Student: What is the target, and where does the binder sit?

Tutor: It is small ribosomal subunit protein eS6 from Candidatus Bathyarchaeota. The binder, an antibody Fv, covers a patch of strands, loops and a short helical stretch, where charged and hydrophobic side chains mix.

Student: The target sequence is: MPVLIISDPENGTSRKVEIDDQRLRSLVGTRIGSTIDGAVAEMQGYKLKLTGGTDKDGIPMRPDVHGSVKTSVVLSGGVGYKPKNKGEKKRKMVRGNTVNTDTTYLNFTIVDKPKGRKKEEQEPEPEPEPEIDEEEVEEQE

The starting Fv is: VH: QVQLVQSGAEVKKPGASVKVSCKASGYTITDYYLNWVRQAPGQGLEWMGEILLENGSTYYDEKFQGRVTMTRDTSISTAYMELSRLRSDDTAVYYCARGDDDSPNSLLYWGQGTTVTVSS VL: DIQMTQSPSFLSASVGDRVTITCRASQSIEFVLAWYQQKPEKAPKRLIYKASILDSGVPSRFSGSGSGTEFTLTISSLQPEDFATYYCQQILNFPATFGQGTKLEIK

How should I read the comparisons?

Tutor: Structures and binding changes alike come from a computational model assessing predicted interfaces, so nothing is measured. Each variant is compared with the parent, the best design so far. Numbering runs sequentially along each chain rather than by an antibody scheme. Binder residues are marked heavy or light, and the rest are the target's.

Student: Round one is heavy Y32F, in CDR-H1. What happens?

Tutor: Computed binding goes down sharply. Heavy Tyr32 hydrogen-bonds to Lys47, and phenylalanine lacks the hydroxyl for that. The lost bond is a plausible cause, though the variant cannot be placed reliably on the target.

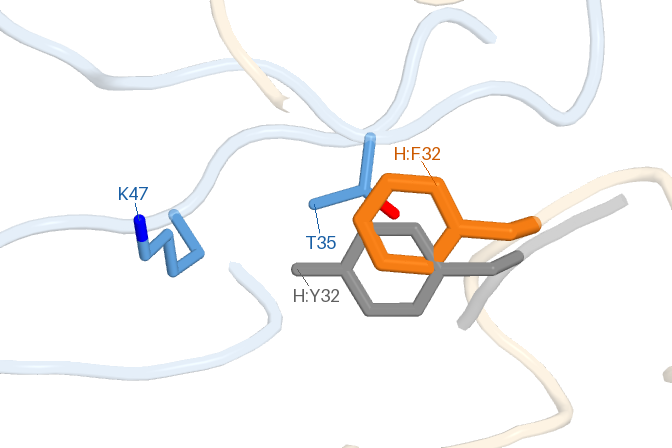
Heavy Y32F near Thr35 and Lys47, with the old side chain gray, the new one orange and target residues blue. Each close-up shows one of several predicted models, with close polar atoms joined by dashes; the description keeps to bonds found in a majority of the models.

Student: And heavy L52N, in CDR-H2?

Tutor: It is far inferior by the score. Heavy Leu52 rests against Gly33, where the absence of a side chain leaves the backbone accessible. Polar asparagine probably covers that surface poorly, but its position is uncertain.

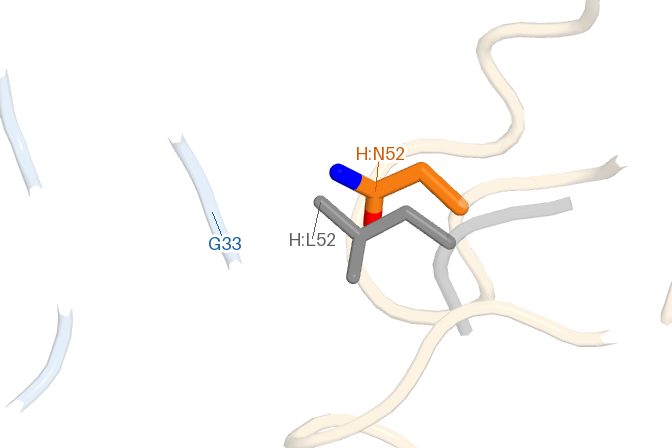
Heavy L52N beside Gly33.

Student: What about heavy S57D + heavy N105R + light E30D?

Tutor: Computed binding drops steeply, and no dependable pose emerges. Heavy Ser57 has no steady contact and light Glu30 only grazes the target, whereas heavy Asn105, in CDR-H3, hydrogen-bonds to Arg31 and the Gly29 backbone. An arginine there might repel Arg31, although the three substitutions are not separated.

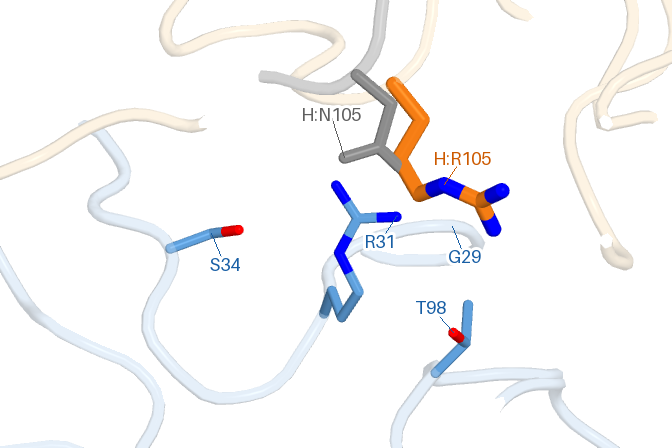
Heavy N105R with Gly29, Arg31, Ser34 and Thr98.

Student: Round four is heavy D31Y + heavy Y33L + light F94Y. How does it fare?

Tutor: Computed binding goes up, and this becomes the parent. Heavy Tyr31 gives up aspartate's salt bridge to Lys49, but lies against Thr35, Lys47 and Val111 and bonds to the Val111 backbone. Heavy Leu33 still touches Arg31 while losing the contacts with Ile32 and Gly33. In CDR-L3, light Tyr94 keeps a ring against Arg31, reaches His66, and brings a hydroxyl, with hydrogen bonds to Arg31 and Asn97. Both tyrosines look useful, but the credit belongs to the set.

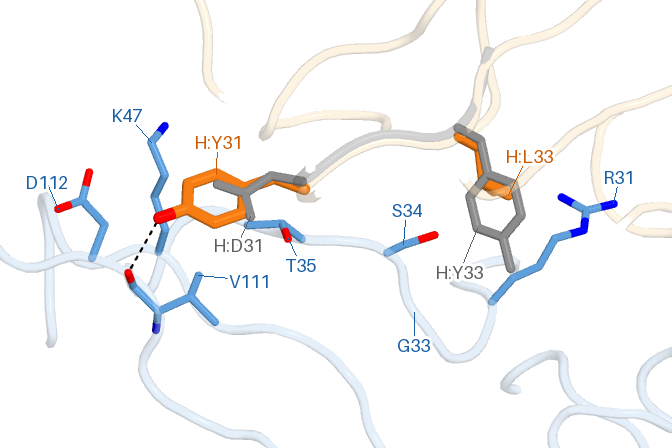
Heavy D31Y + heavy Y33L with Arg31, Gly33, Thr35, Lys47 and Val111.

Student: What does light L92Q + light Y94R do?

Tutor: The pair is much inferior by the score, with no trustworthy placement. Light Leu92 makes only glancing contact in the parent, so suspicion falls on swapping the ring of light Tyr94 for a positive charge beside Arg31.

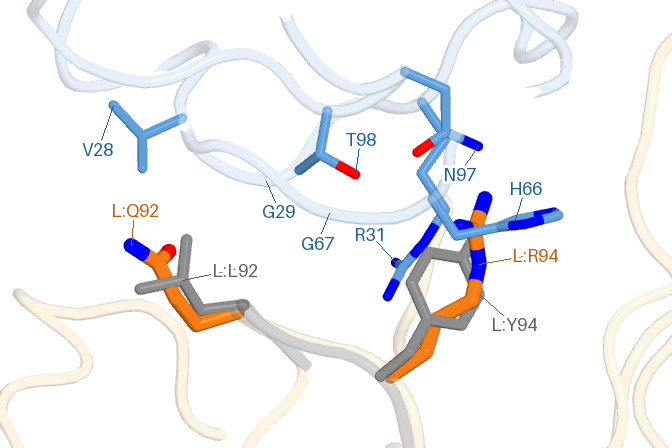
Light L92Q + light Y94R, laid onto the parent's pose, near Val28, Arg31, His66 and Asn97.

Student: And light F31E + light Y94N?

Tutor: Computed binding falls a long way. Two rings disappear: light Phe31, in CDR-L1, from Arg25, and light Tyr94 from Arg31 and His66. Smaller polar groups presumably cannot replace that packing, though the new arrangement is too uncertain to read.

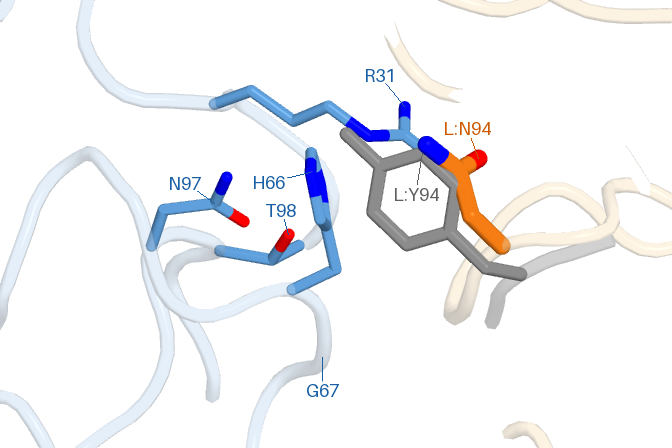
Light Y94N with Arg31, His66 and Asn97.

Student: How about light Y94P alone?

Tutor: By the score, it is far inferior. Proline still meets Arg31, but the His66 contact and both hydrogen bonds are gone, and new light-chain contacts with Val28 and Ser68 do not compensate. This suggests that the spot rewards tyrosine's reach and polar tip.

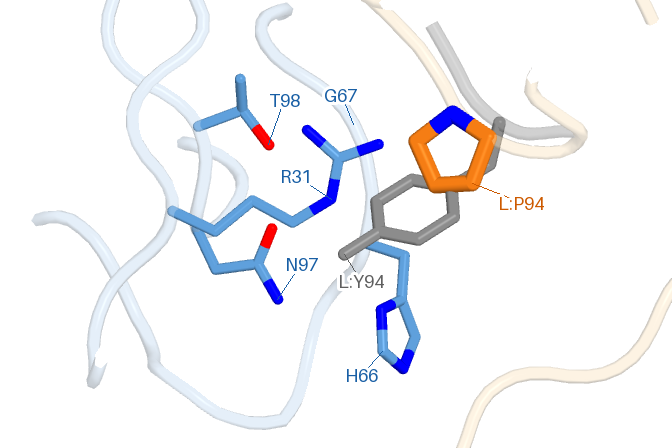
Light Y94P facing Arg31, His66 and Asn97.

Student: Round eight is heavy D100S, in CDR-H3. What follows?

Tutor: Computed binding goes down. Heavy Asp100 only brushes Thr35, and serine has no steady partner, so direct contacts explain little. Neighbouring heavy Asp101 loses its packing against Ile36, which may reflect a change in loop shape.

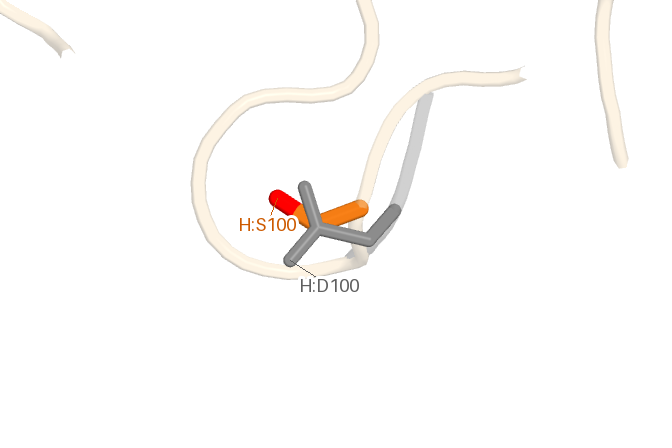
Heavy D100S, with no target residue close enough to draw.

Student: And heavy D102Y, in the same loop?

Tutor: That variant is superior by the score and takes over as parent. The aspartate hardly reaches Asp37, whereas tyrosine packs against both Asp37 and Glu123. It likely helps by adding contact area while removing a negative charge from acidic surroundings.

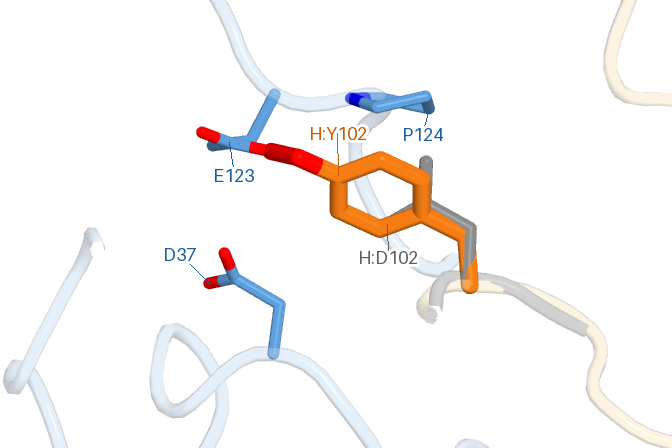
Heavy D102Y near Asp37, Glu123 and Pro124, with the old binder laid onto the new pose.

Student: What comes of heavy P104G + light S52D?

Tutor: Computed binding rises, and both are carried forward. Locally, contacts are lost: heavy Gly104 lacks proline's packing against Ser34 and Ile36, and light Asp52, in CDR-L2, lacks serine's bond to the Glu127 backbone. But the pose shifts. Heavy Tyr102 now nestles among Ser26, Leu27, Ile36, Ala39 and Val40, bonding to the backbone of Asp37, Ala39 and Val40, while heavy Tyr31 gives up two hydrogen bonds. Glycine's flexibility may permit this, though neither substitution is tested alone.

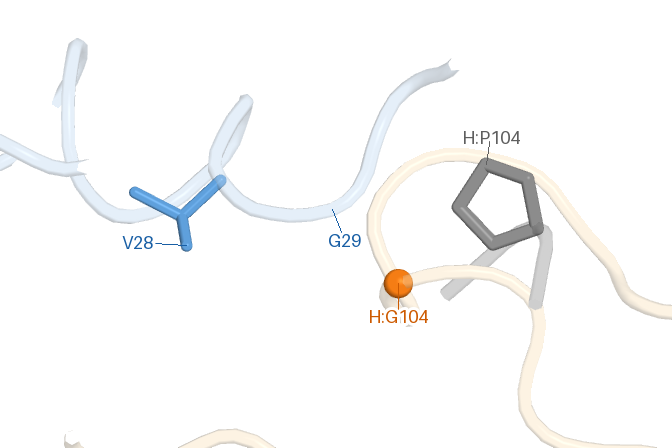
Heavy P104G near Val28 and Gly29, with the old binder laid onto the new pose.

Student: Round eleven is heavy Y102E + light F31I. Which way does it go?

Tutor: Computed binding goes down. Heavy Glu102 loses tyrosine's network and puts a negative charge close to Asp37. Light Ile31 keeps Arg25 but no longer reaches Val28. Either change could contribute.

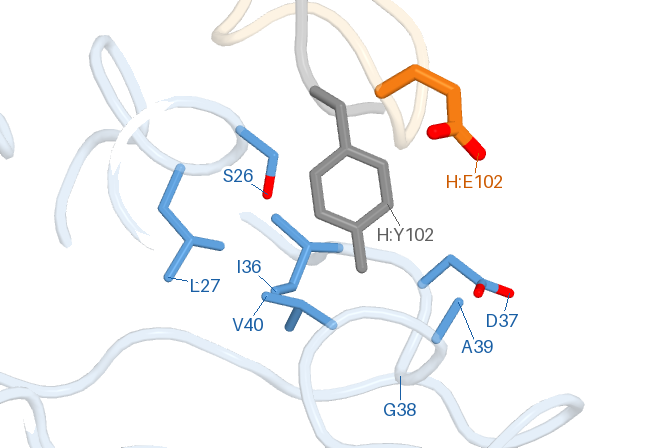
Heavy Y102E among Ser26, Leu27, Ile36, Asp37 and Val40.

Student: What about light L92H?

Tutor: It comes out far inferior by the score. Leucine's packing against Ser68 gives way to a hydrogen bond from the histidine's backbone. Across the interface, heavy Tyr102 loses Ser26, Leu27 and Ile36, and heavy Asp101 approaches the like-charged Asp37. Those distant changes may matter more than the local one.

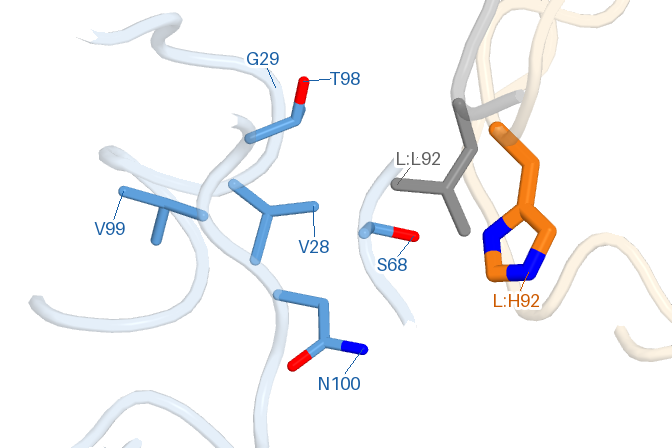
Light L92H with Val28, Gly29, Ser68 and Thr98.

Student: And light E30D by itself?

Tutor: Computed binding declines. In this parent, light Glu30 hydrogen-bonds to Thr101. Aspartate has the same charge but is one carbon shorter and only skims that residue, so reach seems to count. Heavy Tyr102 also slips off Ser26 and Leu27.

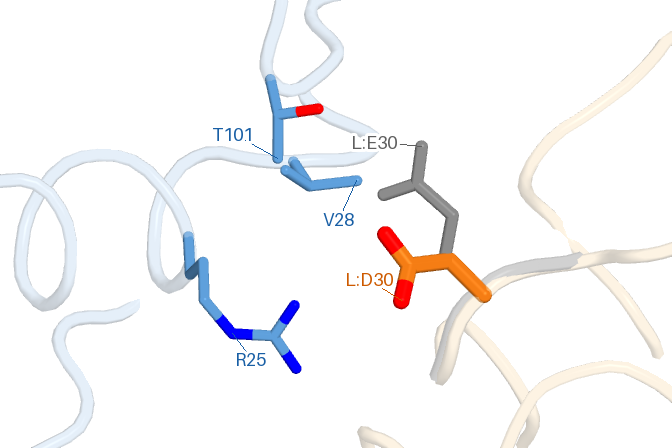
Light E30D near Arg25, Val28 and Thr101, with the old binder laid onto the new pose.

Student: How does heavy Y102I + light F31M compare?

Tutor: It is inferior to the parent by the score. Light Met31 preserves the contacts with Arg25 and Val28, but heavy Ile102 merely grazes Ser26. Hydrophobicity alone probably cannot replace tyrosine's length and hydrogen bonding, although the methionine may share the blame.

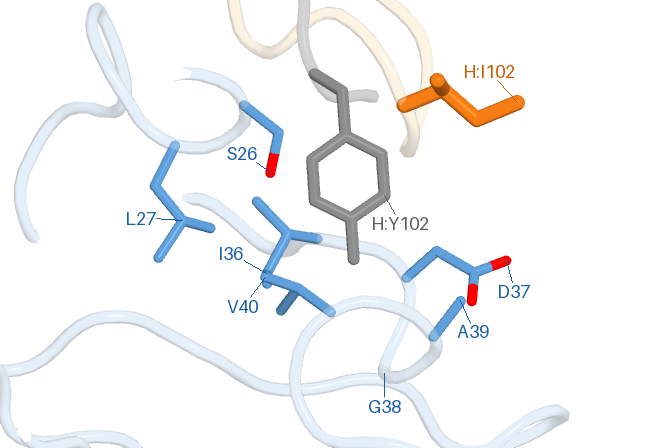
Heavy Y102I with Ser26, Leu27, Ile36, Ala39 and Val40.

Student: What happens with heavy D101L?

Tutor: Computed binding is lower. The aspartate touches Ile36 and bonds to the Asp37 backbone. Leucine packs more widely, along Thr35, Ile36 and Asp37, with a backbone-to-backbone bond to the last. However, the pose moves and heavy Tyr102 leaves Ser26, Leu27 and Ile36, which apparently outweighs the local gain.

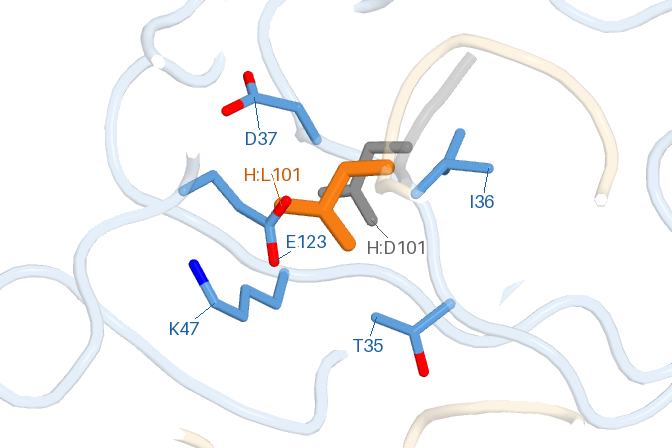
Heavy D101L near Thr35, Ile36 and Asp37, with the old binder laid onto the new pose.

Student: And heavy Y102E + light Y94P?

Tutor: This pair is inferior by the score. Heavy Glu102 has just a faint contact with Ser26, and light Pro94 retains His66 without the bonds to Arg31 and Asn97. The drop is milder than for light Y94P alone in an earlier parent, and the contacts do not clearly say why.

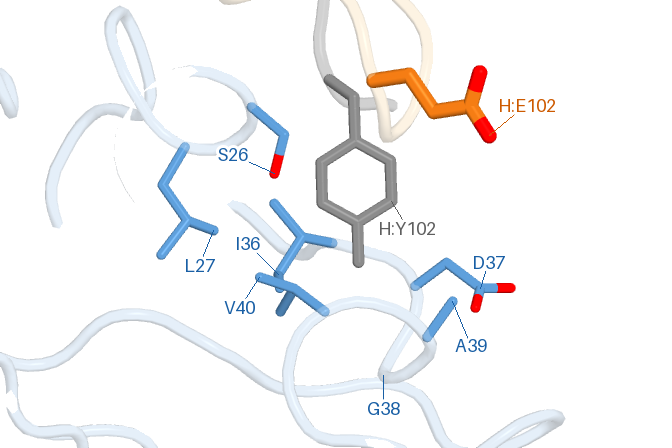
Heavy Y102E beside Ser26, Leu27, Asp37 and Ala39.

Student: What does heavy N105E + light E30T give?

Tutor: Computed binding goes down. Heavy Asn105 scarcely meets Arg31 in this parent, while glutamate packs against it and bonds to Ser34. Yet light Thr30 loses the Thr101 bond, and a shifted pose takes heavy Tyr102 off Ser26 and Leu27. The losses resemble those of light E30D, so the glutamate is not necessarily at fault.

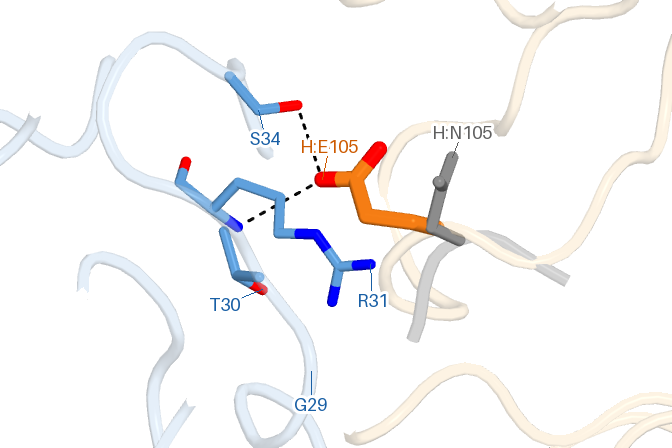
Heavy N105E with Gly29, Thr30, Arg31 and Ser34.

Student: Which design ranks highest overall?

Tutor: The parent from round ten, whose computed binding is far above the start's. It carries heavy D31Y + Y33L + D102Y + P104G and light S52D + F94Y.

Its sequence is: VH: QVQLVQSGAEVKKPGASVKVSCKASGYTITYYLLNWVRQAPGQGLEWMGEILLENGSTYYDEKFQGRVTMTRDTSISTAYMELSRLRSDDTAVYYCARGDDYSGNSLLYWGQGTTVTVSS VL: DIQMTQSPSFLSASVGDRVTITCRASQSIEFVLAWYQQKPEKAPKRLIYKADILDSGVPSRFSGSGSGTEFTLTISSLQPEDFATYYCQQILNYPATFGQGTKLEIK

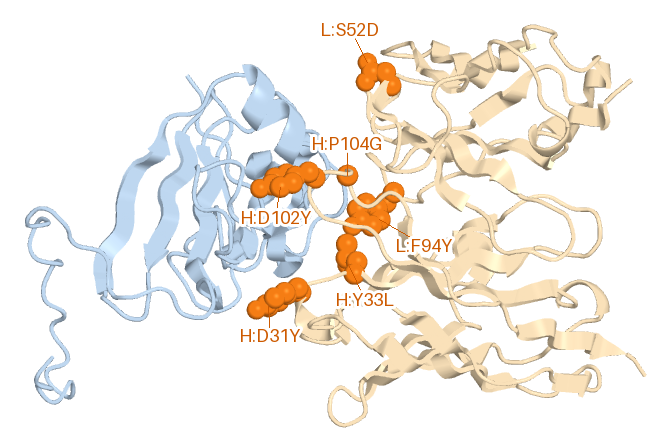
The whole final complex, with the target pale blue, the binder pale orange and side chains that differ from the start as orange spheres.

Student: So what does this target want from a binder?

Tutor: The predictions favor tyrosines that both pack and hydrogen-bond: heavy Tyr102 between Leu27 and the stretch from Ile36 to Val40, and light Tyr94 at Arg31, His66 and Asn97. Heavy Tyr31 covers Thr35, Lys47 and Val111, though its own contribution is not isolated.

Around these, they favor hydrophobic packing from heavy Leu52, light Phe31 and light Leu92, and glutamate's reach at light position 30. They also favor keeping heavy Tyr32, heavy Asp100 and heavy Asp101, with heavy Gly104 possibly helping the loop settle.

They argue against negative charge at heavy position 102, loss of the ring at light position 94 and, more tentatively, positive charge beside Arg31. Variants that pull heavy Tyr102 away from Ser26 and Leu27 have lower predicted binding, even when they add contacts elsewhere.